# Reshaping a nanobody against a TIGR02444 family protein

The target is a TIGR02444 family protein from Alteromonadaceae, or possibly one domain of it. The site is mostly helical, with nonpolar side chains bordered by charged ones.

Target sequence: MTSAPELTPALFWQHSLAVYAKPGVASACLTLQDDYQVNVNLLLFYQWCYCNQVRVRPSLNNALNTVISQTDAAIQAHREVRRKAKGTSNYEQLKQDELSLEAAQQAALVEAYHHRLPEPEGEREIEQLGIESLYHWLALPTTTETTTLINTVLKA

Starting nanobody: QVQLQESGGGLVQPGGSLRLSCAASGFTFSIVAMRWYRQAPGEEREFVAFIIVVDGDTNYADSVKGRFTISRDNGKNTLYLQMNSLKPEDTAVYFCVALSFLDPESWGQGTQVTVSS

This is the structural model for those sequences.
């Protein structure tokens, strides 16, 4: 019997830091965030799935995007506050608080993953294609730039 | 904001050794990787080595493998680069770089290493 790899909030956080630390990945993530409105925690979750051969079926993908829709506004609002505080004594604490919100969003993604129901036996959904489906889910155009950025992150 | 201060540079003869240090201070808890880069006059910055904080995994440019060792001291937030068997082509300004999660890289001021030929 083959089971999906174990995932906890701590394991996902550690995985995310290790992947982000690889050459080129941080720059790719920030470009995707700033220029293409990609949520980096969601991208890193897809990357974990890619590396561990975990399929992202529609029910899982819907749960992941629900987490983002419920949590990301607070992060964006806090990020605006932090950016306006640049150069003040509060800036470092605001960065810590923002990072805690990022970690909480990751934990929520892991919870969504664990609360997904197994697919019923005998039911076969169309396999979610790896890289091609990802462009659709992230609302990304398929260009040389986006392909390079995505490949840098996924294959880290 | 992370502040980085390199030290330990200097003049050394070919075949000699030198140990660079980089003290990280300020907002260090989110640092995910630390790296050494170097830049010779008139050239682009060159990757030398990195260490990943969470698992201690390291990687080196081919030109320094077997001669250089990157390490860090978690208790003092200090990055090291032990450089052995130094060659004239290792002459450069060496930069310490810290990468924090979801944040741009922070760079030190650099420390000069000169290997006389």
């Amino acid at each position: 019997m083959t089971s999906a790899p174990e995932l906890t909030p701590a394991l996902f956080w550690q995985h995310s830091l290790a992947v982000y630390a690889k050459p080129g990945v941080a720059s790719a993530c920030l470009t995707l965030q700033d220029d293409y409105q990609v949520n980096v925690n969601l991208l890193l979750f897809y990357q974990w799935c890619y590396c561990n051969q975990v399929r992202v079926r529609p029910s899982l993908n819907n749960a992941l995007n629900t987490v983002i829709s419920q949590t990301d506004a607070a992060i964006q609002a806090h990020r605006e506050v932090r950016r306006k505080a640049k150069g003040t004594s509060n800036y470092e604490q605001l960065k810590q608080d923002e990072l805690s919100l990022e970690a909480a969003q990751q934990a929520a993604l892991v919870e969504a993953y664990h609360h997904r129901l197994p697919e019923p036996e005998g039911e076969r959904e169309i396999e979610q294609l790896g890289i091609e489906s990802l462009y659709h889910w992230l609302a990304l155009p398929t260009t040389t730039e986006t392909t390079t950025l995505i490949n840098t992150v996924l294959k880290a | 904001q992370v502040q980085l201060q390199e030290s330990g540079g200097g003049l050394v003869q070919p075949g000699g050794s030198l140990r660079l240090s980089c003290a990280a201070s300020g907002f260090t808890f989110s640092i995910v990787a630390m790296r050494w880069y170097r830049q010779a006059p008139g050239e682009e910055r060159e990757f030398v080595a990195f260490i990943i904080v969470v698992d201690g995994d390291t990687n080196y440019a081919d030109s320094v493998k077997g001669r250089f060792t990157i390490s860090r001291d978690n208790g003092k937030n200090t990055l090291y680069l032990q450089m052995n068997s130094l060659k004239p082509e290792d002459t450069a300004v060496y930069f310490c770089v810290a990468l924090s999660f979801l944040d741009p890289e922070s760079w030190g001021q650099g420390t000069q290493v000169t290997v006389s030929s």

Numbering is sequential along each chain, not an antibody scheme; CDR1, CDR2 and CDR3 are the nanobody's binding loops. All structures and binding effects here are model predictions, and experiments might show something different.

Each round modifies the running best and is compared with it. Replacements are always in the binder.

## Round 1: Ala33Ser/Thr58Ile

Q: What does a hydroxyl gained in CDR1 and lost in CDR2 do?

A: Predicted binding is improved, and both replacements stay. Ser33 rests against target Ala21 as alanine did, while position 58 has no lasting target contact either way. Target Leu99 trades binder Phe101 for Phe27 as a partner. None of this clearly explains the gain.

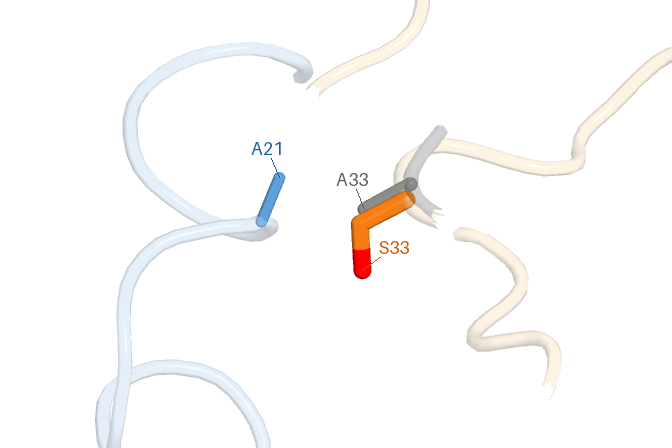
Ala33Ser beside target Ala21, with the old side chain gray, the new one orange and target residues blue. The close-ups each come from a single predicted structure, whose polar contacts are dashed; the text counts only contacts that most of the models share.

## Round 2: Ile52Val/Asp55Ala/Asp103Ser

Q: How do smaller, uncharged residues fare in CDR2 and CDR3?

A: The calculation disfavors them, and yields no reliable complex. Binder Ile52 lay against target Ala21 and Lys22, and Asp55 only grazed target Ala18. Binder Asp103 formed a salt bridge with target Lys95, which neutral serine cannot keep, a plausible cost.

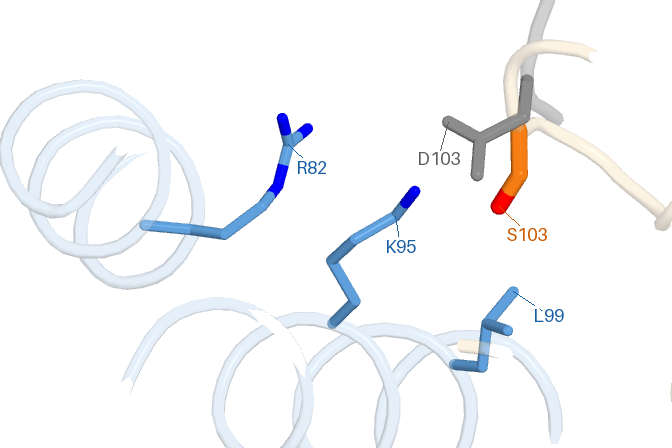
Asp103Ser with target Arg82, Lys95 and Leu99.

## Round 3: Ser33Met/Asp103Glu

Q: What if two side chains grow, keeping their charges?

A: The pair is predicted to impair binding, and the binder's placement becomes uncertain. Methionine may crowd target Ala21, where serine fitted. Glutamate reaches one carbon farther than aspartate, possibly misaligning the salt bridge to target Lys95.

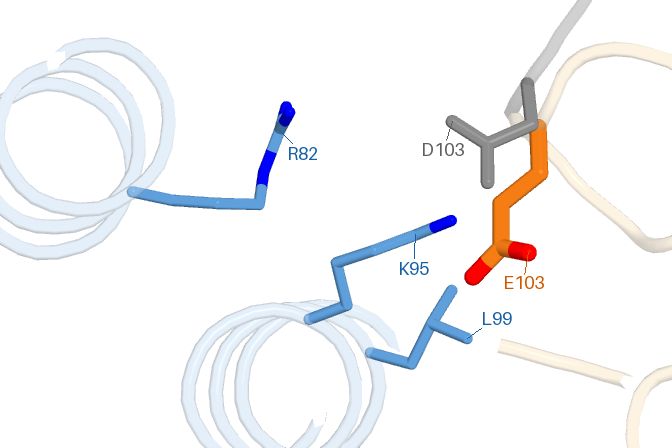
Asp103Glu with target Arg82, Lys95 and Leu99.

## Round 4: Ile52Gly/Asp103Glu

Q: And glutamate paired with a CDR2 glycine?

A: Predicted binding is sharply reduced, with no dependable docking. Glycine removes the side chain that met target Ala21 and Lys22, and may loosen the loop. Glu103 is again suspect, but has not been tested alone.

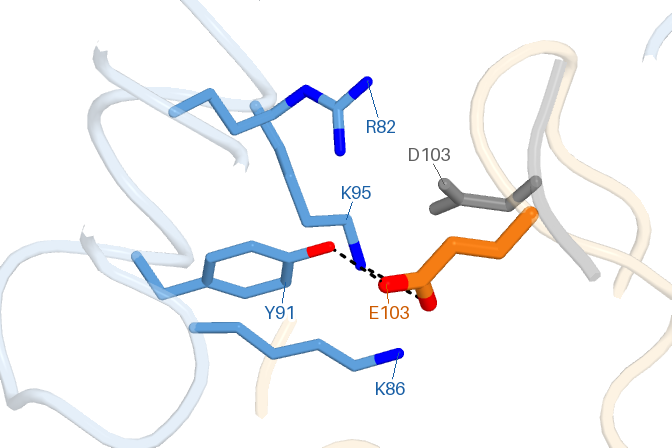
Asp103Glu with target Arg82, Lys86, Tyr91 and Lys95.

## Round 5: Leu99Phe/Ser100Gln

Q: What comes of enlarging two CDR3 neighbors?

A: The variant is strongly disfavored by the calculation and finds no convincing position. Binder Leu99 nestled among target Tyr20, Ala21 and Ala26, where a rigid ring may fit poorly. Glutamine also adds bulk where Ser100 just brushed target Tyr20.

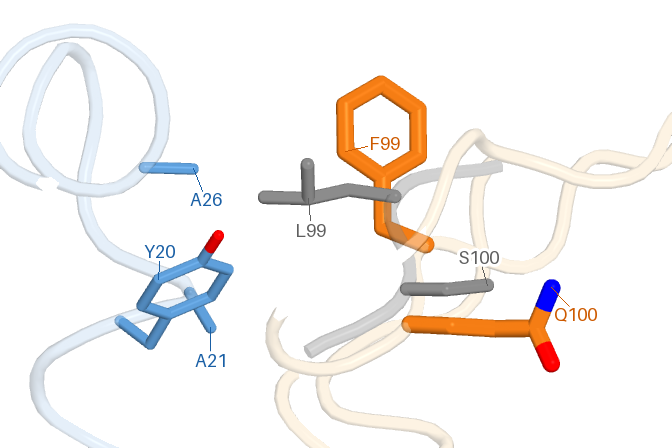
Leu99Phe/Ser100Gln with target Tyr20, Ala21 and Ala26.

## Round 6: Phe50Val/Ser100Arg/Leu102Asp

Q: What about a smaller CDR2 residue and new CDR3 charges?

A: They are predicted to impair binding severely, leaving the complex unresolved. Binder Leu102 sat against target Tyr20, Val40 and Glu102, so aspartate would put a negative charge beside nonpolar groups and another acid. Valine gives up the ring on target Pro23, and arginine may crowd target Tyr20.

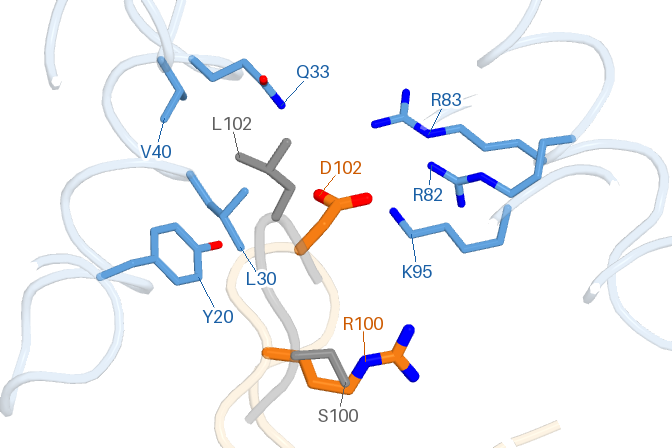
Leu102Asp/Ser100Arg laid onto the earlier pose, with target residues including Tyr20, Val40, Arg82 and Lys95.

## Round 7: Phe50Glu/Leu102Phe/Asp103Trp

Q: How does an acid in CDR2 combine with aromatics in CDR3?

A: Predicted binding is greatly reduced, and no trustworthy arrangement emerges. Tryptophan cannot form the salt bridge to target Lys95, and adjacent rings may overfill the space around target Tyr20. Glutamate is probably also a poor partner for nonpolar target Pro23.

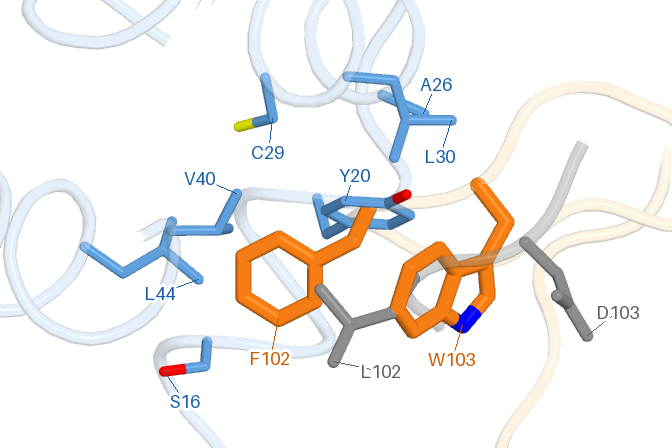
Leu102Phe/Asp103Trp laid onto the earlier pose, with target residues including Tyr20, Leu30, Val40 and Leu44.

## Round 8: Ser30Leu/Phe50Tyr

Q: What do a CDR1 leucine and a CDR2 tyrosine bring?

A: The calculation favors the pair, which becomes the running best. Binder Ser30 hardly reached target Leu99; leucine meets target Trp13, Leu17 and Leu99. Tyr50 keeps a ring on target Pro23. Covering that greasy patch likely outweighs the contacts lost from binder Val54 to target Gln14 and from binder Leu99 to target Ala21.

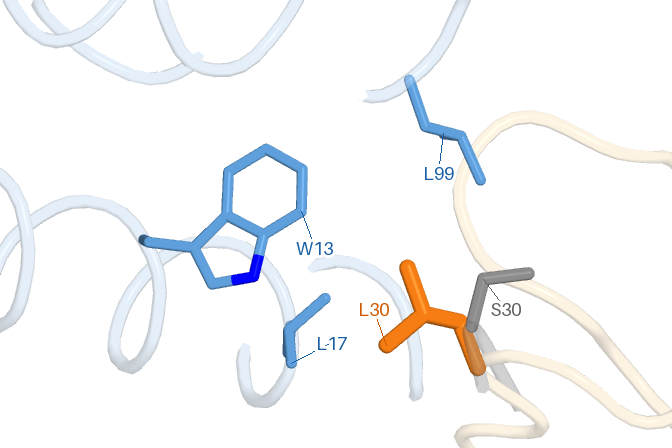
Ser30Leu with target Trp13, Leu17 and Leu99.

## Round 9: Ser33Asp/Asp103Ile

Q: What happens when CDR1 gains an aspartate and CDR3 loses one?

A: This is heavily disfavored by the calculation, with no settled binding mode. Isoleucine forfeits the salt bridge to target Lys95. Asp33 would place a charge near nonpolar target Ala21, which serine touched only lightly. Either could be responsible.

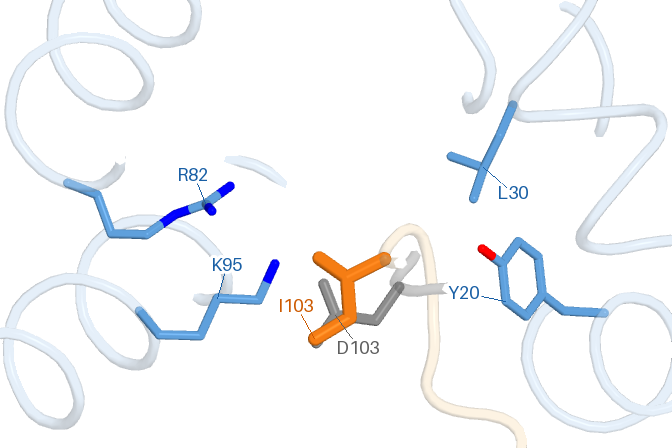
Asp103Ile laid onto the earlier pose, with target Tyr20, Leu30, Arg82 and Lys95.

## Round 10: Leu30Gln/Leu99Pro

Q: How does the binder respond to replacing two leucines?

A: Predicted binding is steeply reduced, and the docking is unreliable. Polar glutamine probably suits target Trp13, Leu17 and Leu99 less well. Proline shortens the side chain that reached target Tyr20 and Ala26, and may distort CDR3.

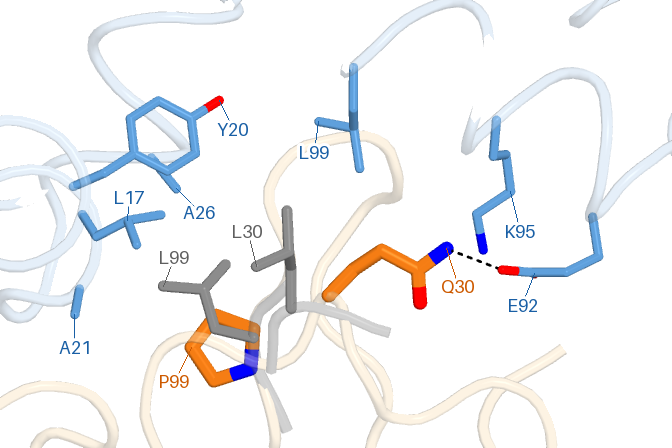
Leu30Gln/Leu99Pro with target residues including Leu17, Tyr20, Ala26 and Leu99.

## Round 11: Leu30Ser/Val53Thr/Leu99Asn

Q: What about a polar replacement in each loop?

A: The combination is predicted to impair binding greatly. Ser30 loses target Trp13 and Leu17 and only skims target Leu99. Asn99 loses target Tyr20 and scarcely meets Ala26, while position 53 stays off the target. Binder Arg35 also drops its hydrogen bond to the target Ala21 backbone. Lost nonpolar packing is the likeliest cause.

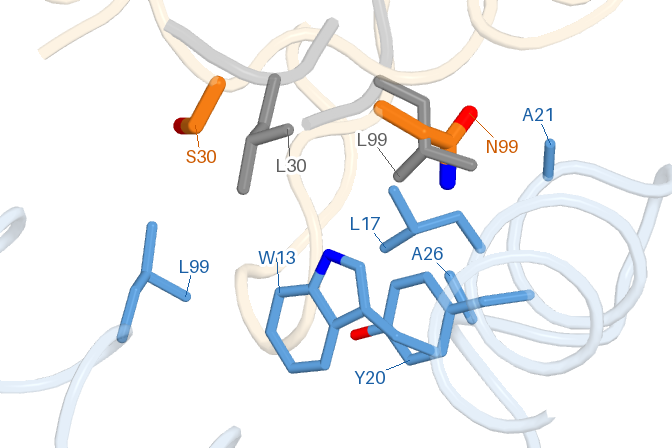
Leu99Asn/Leu30Ser with target Trp13, Leu17, Tyr20, Ala21, Ala26 and Leu99.

## Round 12: Gly26Ser/Ile52Asn/Pro104Glu

Q: And a different polar replacement in each loop?

A: Predicted binding is improved, and all three carry forward. Binder Pro104 leaned on target Leu30; glutamate instead forms a salt bridge with target Lys86. Asn52 touches target Ala21 and Lys22 more lightly than isoleucine did, and Ser26 loses glycine's faint contact with target Glu92.

Nearby, binder Tyr50 gains a hydrogen bond to the target Ala21 backbone. Binder Phe29 settles onto target Tyr91 and Glu92 as Phe27 withdraws from that helix. The new polar bonds may help, though no replacement is isolated.

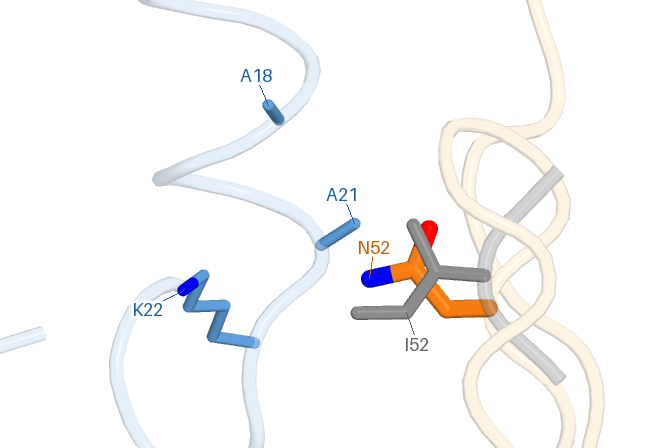
Ile52Asn with target Ala18, Ala21 and Lys22.

## Round 13: Val53Leu/Asp55Thr/Ser100Ala

Q: What do three less polar side chains do?

A: They are favored by the calculation and join the running best. Position 53 still has no lasting contact, position 55 shifts its glancing touch from target Lys22 to Ala18, and Ala100 grazes target Tyr20 as serine did. The contacts leave this gain unexplained.

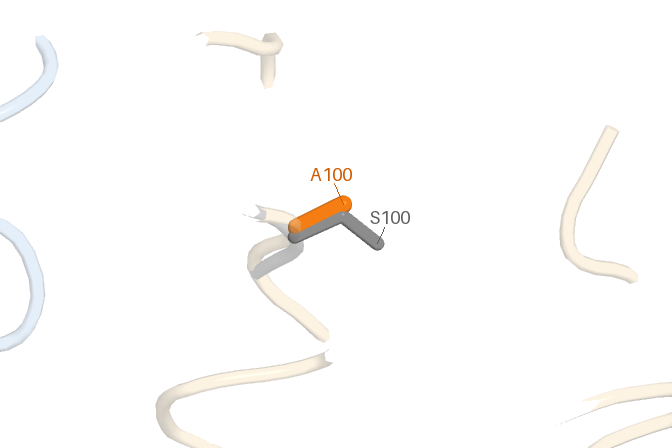
Close-up of Ser100Ala, with no target residue near enough to draw.

## Round 14: Tyr50Lys/Thr55Ser

Q: How do lysine and serine fare in CDR2?

A: Predicted binding is reduced. Binder Tyr50 covered target Pro23 and hydrogen-bonded to the target Ala21 backbone; lysine loses that bond and hardly reaches the proline. This probably matters more than Ser55 losing a faint contact with target Ala18.

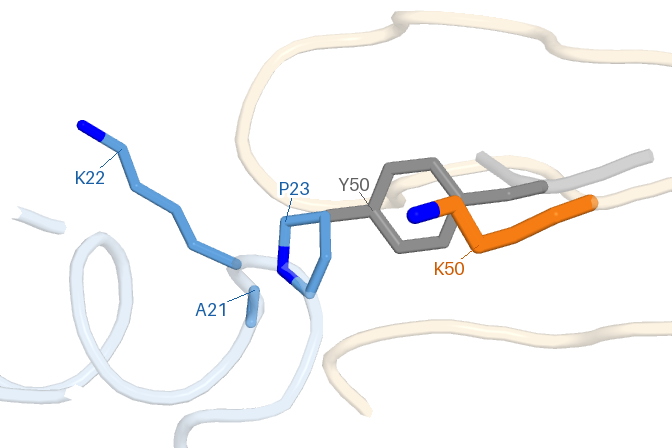
Tyr50Lys with target Ala21, Lys22 and Pro23.

## Round 15: Thr28Tyr/Val32Trp/Tyr50Leu

Q: What if CDR1 gains aromatics while CDR2 loses one?

A: The calculation strongly disfavors this, and cannot place the binder with confidence. Binder Thr28 fitted against target Glu92 and Gln96, and Val32 against target Leu17 and Ala21, so large rings may clash. Leu50 also lacks tyrosine's ring and hydroxyl.

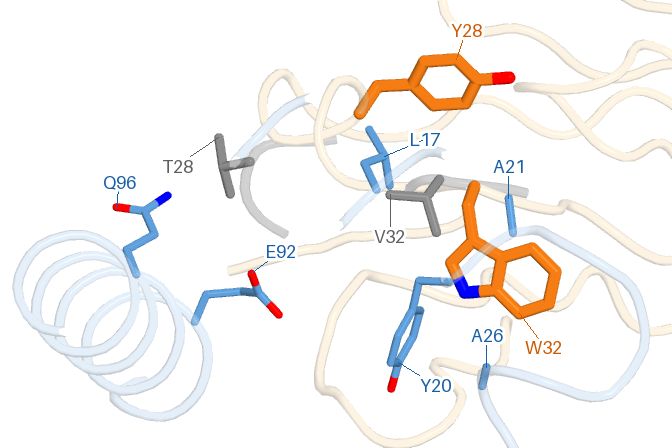
Val32Trp/Thr28Tyr with target residues including Leu17, Ala21, Glu92 and Gln96.

## The final design

The best design comes from round 13 and includes the replacements of rounds 1, 8 and 12. Its predicted binding is greatly improved over the start, and its modelled interface is confident.

Final nanobody: QVQLQESGGGLVQPGGSLRLSCAASSFTFLIVSMRWYRQAPGEEREFVAYINLVTGDINYADSVKGRFTISRDNGKNTLYLQMNSLKPEDTAVYFCVALAFLDEESWGQGTQVTVSS

In this model, binder Ser26 hydrogen-bonds to target Glu92, while Glu104 lies against target Leu30 without the salt bridge to Lys86, so that bridge is uncertain.

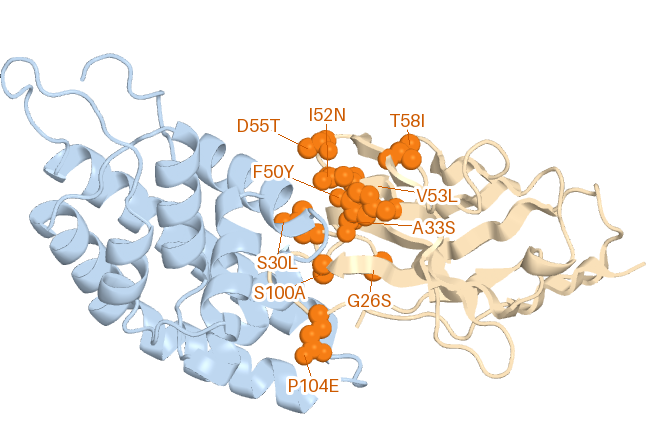
The final complex, target pale blue and binder pale orange, with side chains that differ from the start as orange spheres.

## What this target wants

The predictions favor a nonpolar core around target Trp13, Leu17 and Tyr20. Binder Leu30 covers the first two, and the unchanged Phe101 meets all three. Leucine is also preferred at binder 99, against target Tyr20 and Ala26, and at binder 102, against target Tyr20 and Val40.

Beside that core, they favor aspartate at binder 103, which finally pairs with target Arg82 and Lys95 and hydrogen-bonds to Tyr91. Every variant replacing it fared worse, even with glutamate. At binder 50, tyrosine offers a ring for target Pro23 and a hydrogen bond to the Ala21 backbone.

Compact residues appear to suit binder 28, 32, 33 and 100, while 52 and 104 accept polar ones. The calculations argue against crowding target Ala21, making the core leucines polar or aromatic, and removing the ring at binder 50. Since replacements always came in groups, each preference remains an inference.